# Minibinder variants against an Oceanospirillaceae DUF2197 protein

The target was a DUF2197 domain-containing protein from Oceanospirillaceae.

Target sequence: MRCLCPQCKSLLEHQSISLHSGLVEVKHIHNNTLYICKDCSAQIGLVSVPHSWQLMPYTENQRVA

Its binding site lay mainly on strands, including Val24 to Lys27, Ile29, Asn32 to Leu34, Ile36, Gln43, Gly45 to Val47 and Gln54, with His30, Met56 and Thr59 in loops.

Starting 86-residue minibinder: SDPYGFNLEPKSLNVIMWFISQMVSPRGQRIVRRTFRAFLRGASRRRIRRLFFRLSREERRKFIHVLRQWAPWNRRARRFLRIVLN

This is the structural model for those sequences.
């Protein structure tokens, strides 16, 4: 696990309705959106119905040949 | 090009699985995991298809729809689609 920036921590803990300024949309399929934070590199998913911010599993050793 | 240097092709199977998992039942989620695990372990086409077809028709359609979003730039996604569509 990596340390989240304060804005990502707050987003996940409080399930804020709006994005924080560091989030960049990577992919949107139906009601589900993947973001990456440009400050801490966290991969954060948004499920819009029901509204839920979710931290994607993150591993430093996830390698693909 | 991706300004953050993220090529999702190598790591995108976890992301693809996350997207699919939001669209299927809890039972479907277990089948998705088993199917991807079999695929990543190099299981036979027959084994992968047997697992995949345990999903309902609707869930299979969603699975394929999500994979198609990565097919242009993800070789694993293209290979998976080849196995289950043919």
């Amino acid at each position: 696990m990596r340390c989240l920036c304060p804005q990502c921590k707050s987003l996940l803990e409080h399930q804020s309705i709006s994005l924080h300024s560091g989030l960049v949309e990577v992919k949107h399929i139906h009601n589900n959106t993947l973001y990456i934070c440009k400050d801490c590199s966290a991969q954060i998913g948004l499920v819009s119905v029901p509204h839920s911010w979710q931290l994607m599993p993150y591993t430093e050793n996830q390698r693909v040949a | 090009s991706d300004p953050y240097g993220f090529n999702l092709e190598p790591k995108s199977l976890n992301v693809i699985m996350w997207f699919i998992s939001q669209m299927v039942s809890p039972r479907g989620q277990r089948i998705v995991r088993r199917t991807f695990r079999a695929f990543l372990r190099g299981a036979s086409r027959r084994r992968i298809r047997r697992l995949f077809f345990r999903l309902s028709r609707e869930e299979r359609r969603k699975f394929i729809h999500v994979l198609r979003q990565w097919a242009p730039w993800n070789r694993r996604a293209r290979r998976f689609l080849r196995i289950v569509l043919n």

The binder met the target through Val15, Trp18, Phe19, Gln22 and Met23 in helix 1, Val66, Gln69 and Trp70 in helix 4, Arg76 in helix 5, and loop residues Tyr4 and Leu8. All structures and binding outcomes here were computed, and none was measured. Each mutant carried replacements in the baseline, meaning the best binder up to that point.

## 1. Trp18→Gln/Met23→Ser

Relative to the baseline, Trp18→Gln/Met23→Ser made the predicted interaction much weaker. In helix 1, Trp18 had covered a target patch including Gly45, Leu46, Val47 and Met56 and hydrogen-bonded to target Gln54, while Met23 had rested against target Ile29 and His30. The mutant could not be placed reliably. Smaller polar side chains probably buried less surface, though the two effects could not be separated.

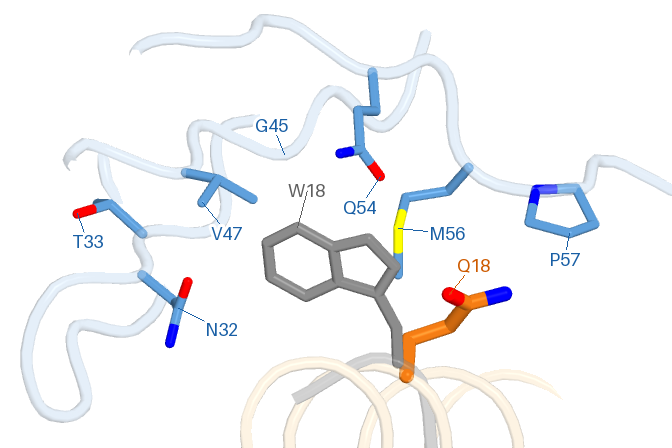
Trp18→Gln laid onto the earlier pose near target Val47, Gln54 and Met56, with the old side chain gray, the new one orange and target residues blue. The close-ups each come from a single predicted structure, whose polar contacts are dashed; some don't hold up in repeat predictions, and the text doesn't count them.

## 2. Lys62→Tyr

In this binder, Lys62→Tyr sharply reduced predicted binding. Lys62, in helix 4, had made no consistent contact with the target, yet the mutant had no dependable binding mode. The contacts did not explain the loss.

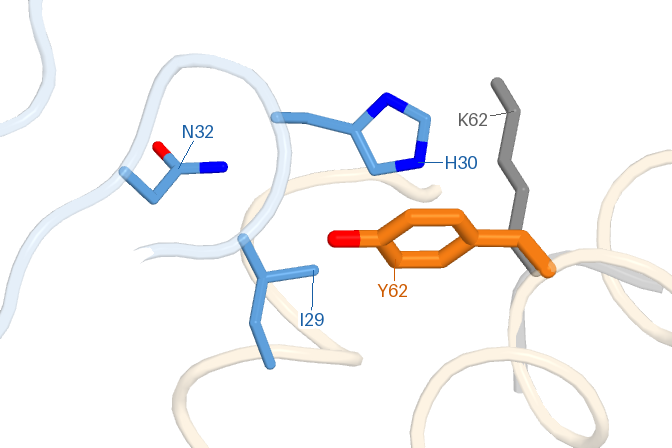
Lys62→Tyr laid onto the earlier pose, with target Ile29, His30 and Asn32.

## 3. Lys11→Ser

The mutant Lys11→Ser roughly preserved modelled binding. Neither side chain at this loop position engaged the target consistently, although the binder settled differently. The starting design remained the baseline.

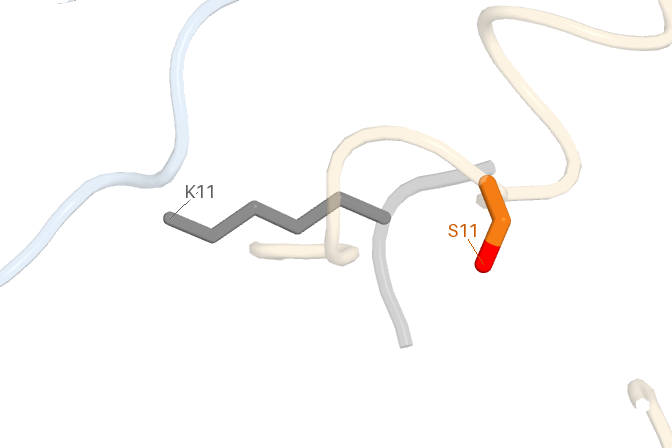
Lys11→Ser, with the old binder laid onto the new pose and no target residue near enough to draw.

## 4. Phe19→Ile

The Phe19→Ile mutant's affinity was estimated to be far lower than the baseline's. From helix 1, Phe19 had lain against target Lys27, Ile29, Asn32, Thr33 and Leu34. With isoleucine, no convincing complex emerged, suggesting that a shorter, branched side chain could not fill the space of the flat ring.

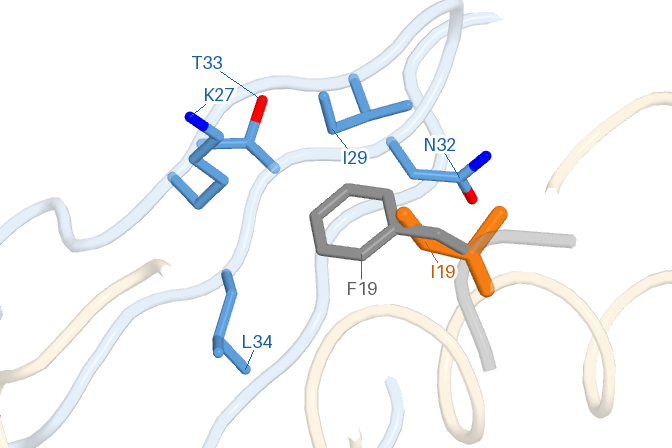
Phe19→Ile among target Lys27, Ile29, Asn32, Thr33 and Leu34.

## 5. Trp73→Glu

Here Trp73→Glu raised predicted binding. The loop tryptophan had only grazed target Lys27, whereas glutamate formed a salt bridge with it. The binder moved, and its Met23 and Trp70 lost contact with target Ile29, but pairing the opposite charges apparently outweighed that cost. This mutant became the baseline.

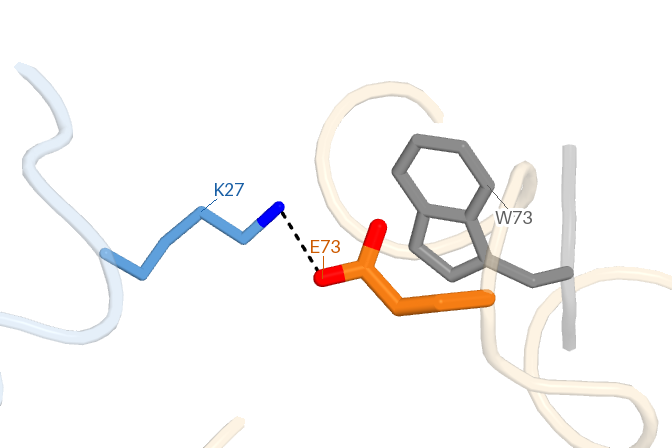
Trp73→Glu beside target Lys27.

## 6. Ser21→Leu

Given Ser21→Leu, binding was expected to be about unaltered. Neither residue at this helix 1 position had a lasting target contact. As the binder repositioned, its Leu40 reached target Val64 and its Trp18 left target Thr33, with no evident net benefit. The replacement was set aside.

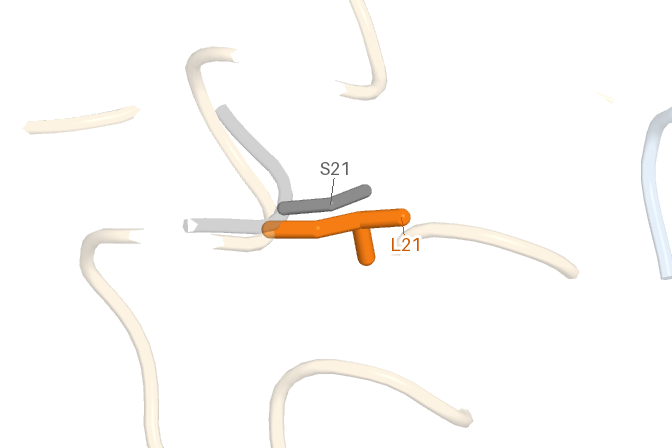
Ser21→Leu, with no target residue close enough to show.

## 7. Gln69→Glu

Relative to the baseline, Gln69→Glu made the computed interaction neither clearly stronger nor weaker. Despite a change in pose, this helix 4 residue kept its backbone hydrogen bond to target Lys27 and its contact with target Ile29. Neither interaction seemed to need the side-chain amide, and Gln69 stayed.

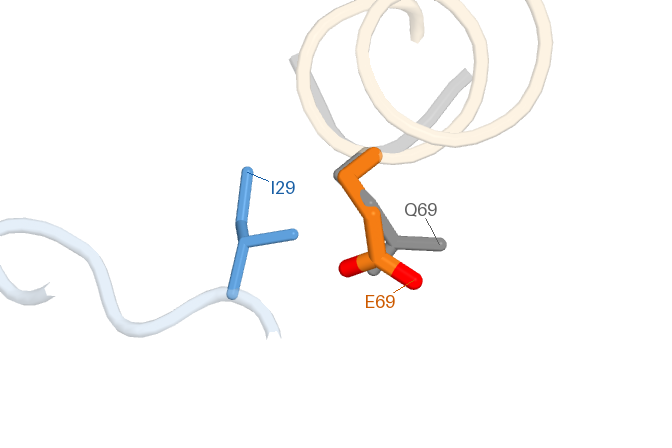
Gln69→Glu next to target Ile29.

## 8. Lys11→Ile

In this binder, Lys11→Ile boosted predicted binding. In the current baseline the loop lysine had leaned on target Tyr58, while isoleucine only brushed target Leu34, Ile36 and Gln43. The binder resettled, bringing its Tyr4 onto target Val26 and its Leu8 onto target Ile36 and Ser41, and taking its Gln22 off target Val47.

Since serine had been neutral here earlier, the gain plausibly came from a nonpolar side chain reseating the loop, more than from removing a charge. Ile11 joined Glu73 in the baseline.

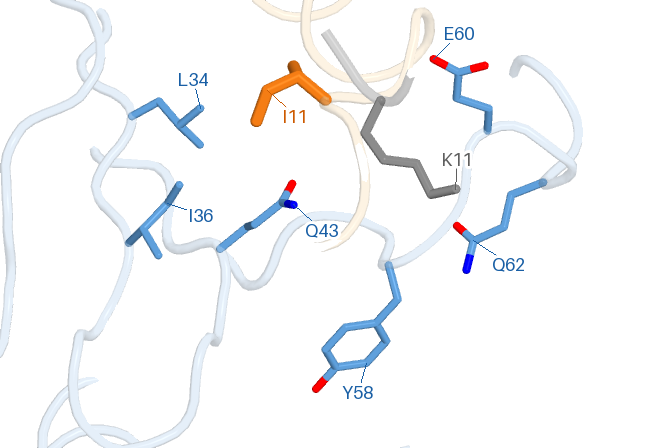
Lys11→Ile with target Leu34, Ile36, Gln43 and Tyr58.

## 9. Asn14→Glu

The mutant Asn14→Glu left modelled binding about the same. In helix 1, asparagine had lacked a regular target partner, and glutamate reached target Pro57. Binder Tyr4 and Leu8 lost their respective contacts with target Val26 and Ser41, perhaps cancelling any benefit. The baseline was unchanged.

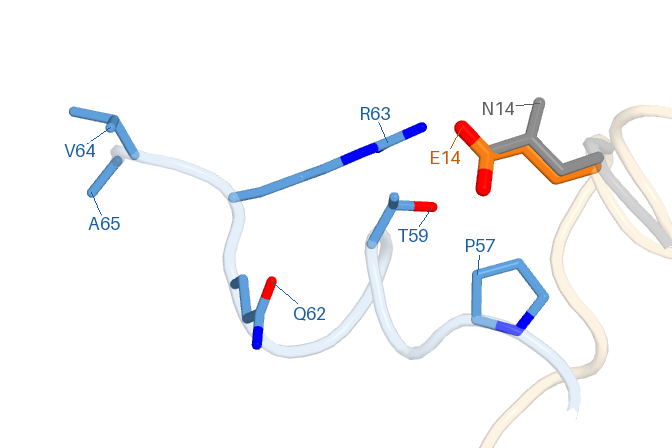
Asn14→Glu near target Pro57, Thr59, Gln62 and Arg63.

## 10. Ser21→Leu/Met23→Glu

The affinity of Ser21→Leu/Met23→Glu was estimated to be higher than the baseline's. In helix 1, Met23 had simply rested against target His30. Glutamate kept that contact and added hydrogen bonds to target His30 and Asn32, while position 21 still had no consistent partner. In the adjusted pose, binder Leu8 left target Ile36 and Ser41, and binder Trp18 left target Thr33.

A carboxylate plausibly suited this polar spot, and Ser21→Leu had been neutral on an earlier baseline, but Met23→Glu was never tested alone. Both replacements were carried forward.

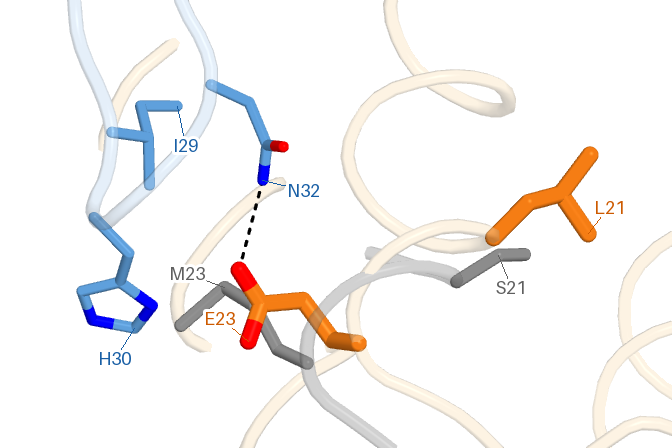
Ser21→Leu/Met23→Glu with target Ile29, His30 and Asn32.

## 11. Arg41→Leu

Here Arg41→Leu kept predicted binding steady. This helix 2 position held no persistent target contact with either residue, which probably made its charge dispensable. Binder Trp70 gained a contact with target Val26, but the mutant was not adopted.

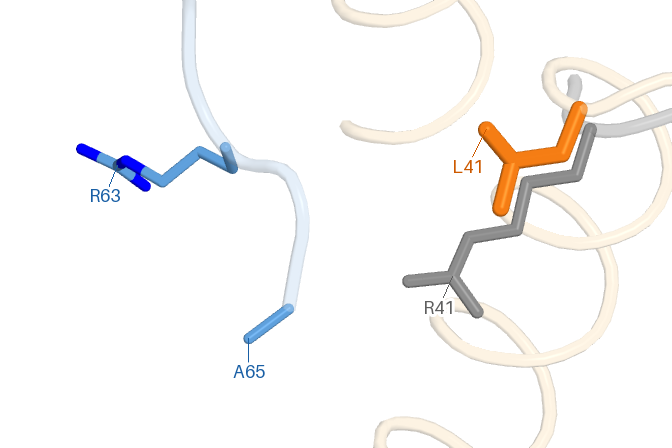
Arg41→Leu with target Arg63 and Ala65.

## 12. Gln69→Glu

Given Gln69→Glu on the newer baseline, expected binding was again essentially unaltered. The backbone hydrogen bond to target Lys27 and the contact with target Ile29 both persisted. Unlike Glu73 of the binder, this glutamate formed no salt bridge, and it was not kept.

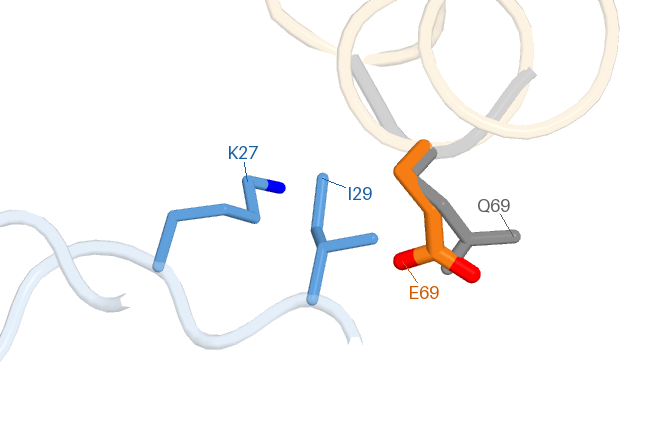
Gln69→Glu beside target Lys27 and Ile29.

## 13. Val15→Leu

Relative to the baseline, Val15→Leu made the modelled interaction far weaker. Valine in helix 1 had sat against target Leu34 and Met56. Leucine kept those contacts and reached target Gln43, while binder Trp18 regained target Thr33. The contacts alone did not account for the drop, though the larger side chain may have crowded a snug site.

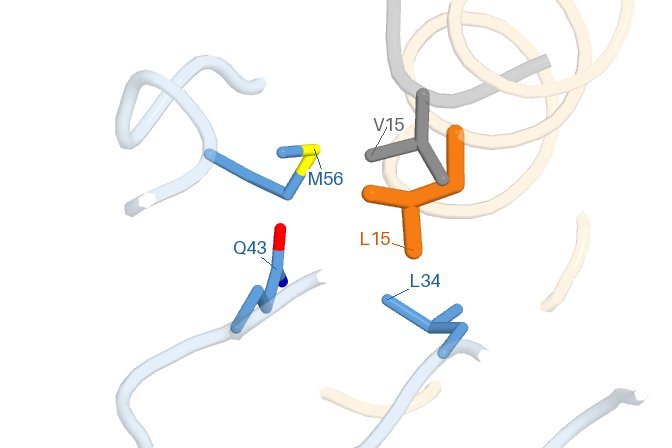
Val15→Leu against target Leu34, Gln43 and Met56.

## 14. Trp18→Met

In this binder, Trp18→Met greatly reduced predicted binding. Tryptophan had spanned target Asn32, Gly45, Leu46, Val47, Gln54 and Met56. Methionine reached only target Met56 and Pro57 and lost the hydrogen bond to Gln54. Binder Asn14 picked up target Pro57, but binder Phe19 came away from target Lys27. Nonpolar character alone was apparently no substitute for the broad indole ring and its NH.

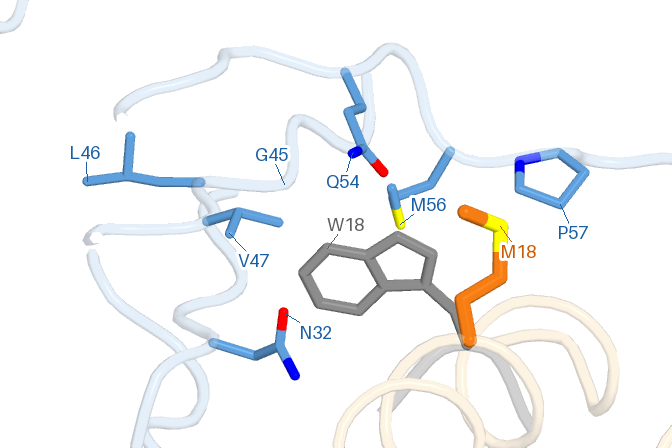
Trp18→Met with target Asn32, Val47, Gln54, Met56 and Pro57.

## 15. Asn14→Gln

The mutant Asn14→Gln held computed binding near the baseline level. Asparagine had skimmed target Thr59, and the longer glutamine made similarly faint contact with target Pro57 and Gln62. This suggested a tolerant position at the rim of the interface. Asn14 stayed.

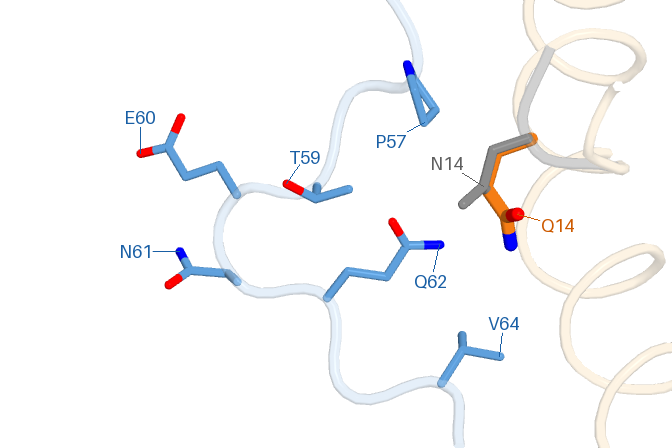
Asn14→Gln near target Pro57, Thr59 and Gln62.

## 16. Phe19→Trp

The Phe19→Trp mutant's affinity was estimated to be far below the baseline's. Tryptophan retained the phenylalanine's partners, added target His28 and hydrogen-bonded to the backbone of target Ile29. Binder Asn14 also reached target Pro57, but binder Val66 lost target Ile29. The bulkier ring may have disturbed the neighbouring helix 4. Together with the isoleucine result, this suggested a site sensitive to both size and shape.

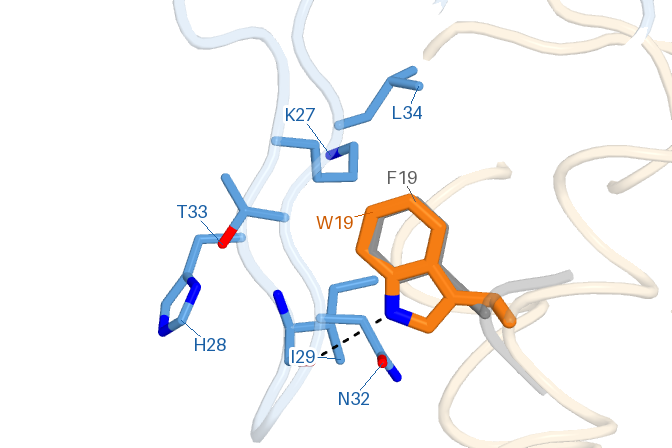
Phe19→Trp among target Lys27, His28, Ile29 and Leu34.

## 17. Asn14→Tyr/Trp18→Gln

Here Asn14→Tyr/Trp18→Gln lowered predicted binding steeply. Tyr14 traded a faint contact with target Thr59 for packing against Pro57, while Gln18 kept only target Met56 from the tryptophan's patch. Binder Phe19 lost target Lys27, and binder Arg76 gained target Glu60. Losing the indole was a plausible cause, given Trp18→Met alone, though a cost from tyrosine could not be excluded.

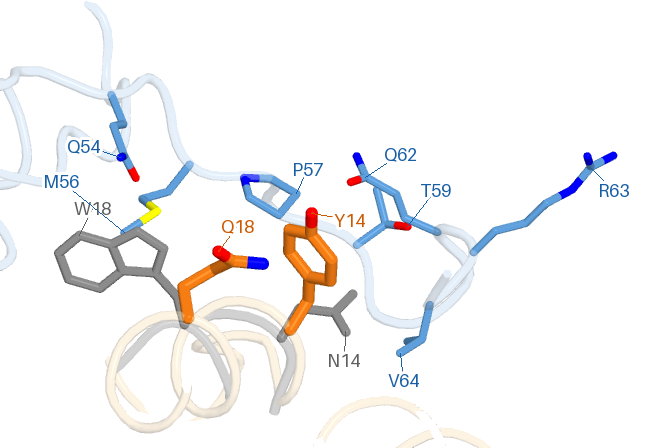
Asn14→Tyr/Trp18→Gln with target Gln54, Met56, Pro57 and Thr59.

## 18. Leu40→Asn

Given Leu40→Asn, binding was expected to stay much the same. The binder's placement changed, but neither residue at this helix 2 position kept a regular hold on the target, so polarity there seemed to matter little. Leu40 was retained.

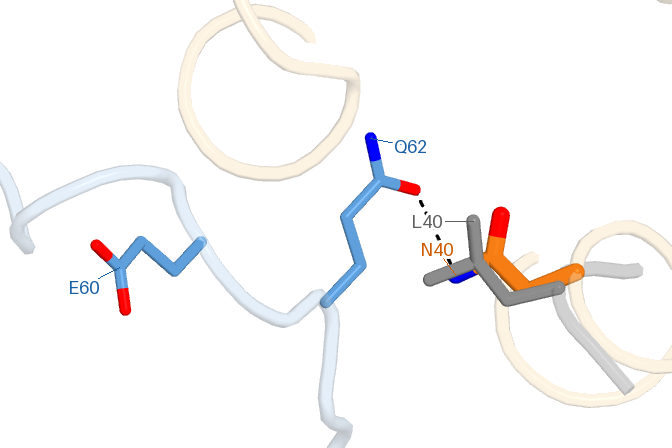
Leu40→Asn with target Glu60 and Gln62.

## 19. Leu13→Val/Trp70→Lys

Relative to the baseline, Leu13→Val/Trp70→Lys made the predicted interaction much weaker. Leu13 in helix 1 had no consistent target partner, whereas Trp70 in helix 4 had lain against target Lys27 and Leu34. The mutant could not be positioned with confidence. Lysine might have repelled target Lys27, and valine might have destabilized helix 1, but neither replacement was tested separately.

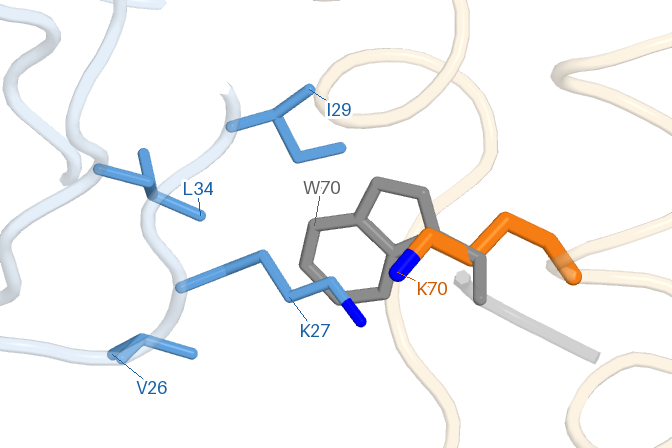
Trp70→Lys with target Val26, Lys27, Ile29 and Leu34.

## The best design and what the target favored

The best design was mutant 10, which carried Lys11→Ile/Ser21→Leu/Met23→Glu/Trp73→Glu. Its predicted binding was far better than that of the starting design, and its interface was modelled with confidence.

Final sequence: SDPYGFNLEPISLNVIMWFILQEVSPRGQRIVRRTFRAFLRGASRRRIRRLFFRLSREERRKFIHVLRQWAPENRRARRFLRIVLN

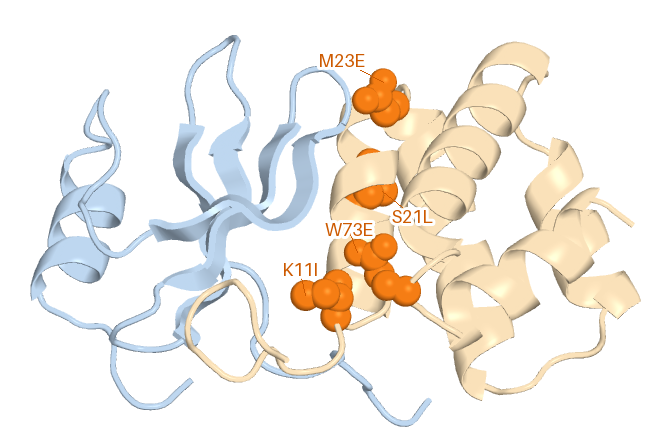
The final complex, with the target pale blue, the binder pale orange and the side chains that differ from the start as orange spheres.

The predictions favored a closely fitted core on binder helix 1: a small valine at 15 against target Leu34 and Met56, tryptophan at 18 across target Gly45 to Val47 with a hydrogen bond to Gln54, and phenylalanine at 19 between target Ile29 and Leu34. Binder Val66, Gln69 and Trp70 flanked this core along target Lys27, Ile29 and Leu34, while binder Tyr4 and Phe6 covered target Val24 and Ile36.

Around the core, they favored isoleucine at binder position 11, glutamate at 73 to pair with target Lys27, and glutamate at 23, introduced together with Leu21, to hydrogen-bond to target His30 and Asn32. Binder positions 14, 21, 40, 41 and 69 tolerated the single replacements tried without gaining from them.

The predictions argued against enlarging binder Val15, replacing Trp18 or Phe19, and introducing Lys62→Tyr or Leu13→Val/Trp70→Lys. At positions 15 and 19, larger side chains touched more of the target yet were predicted to bind far worse, so fit appeared to matter more than added contact.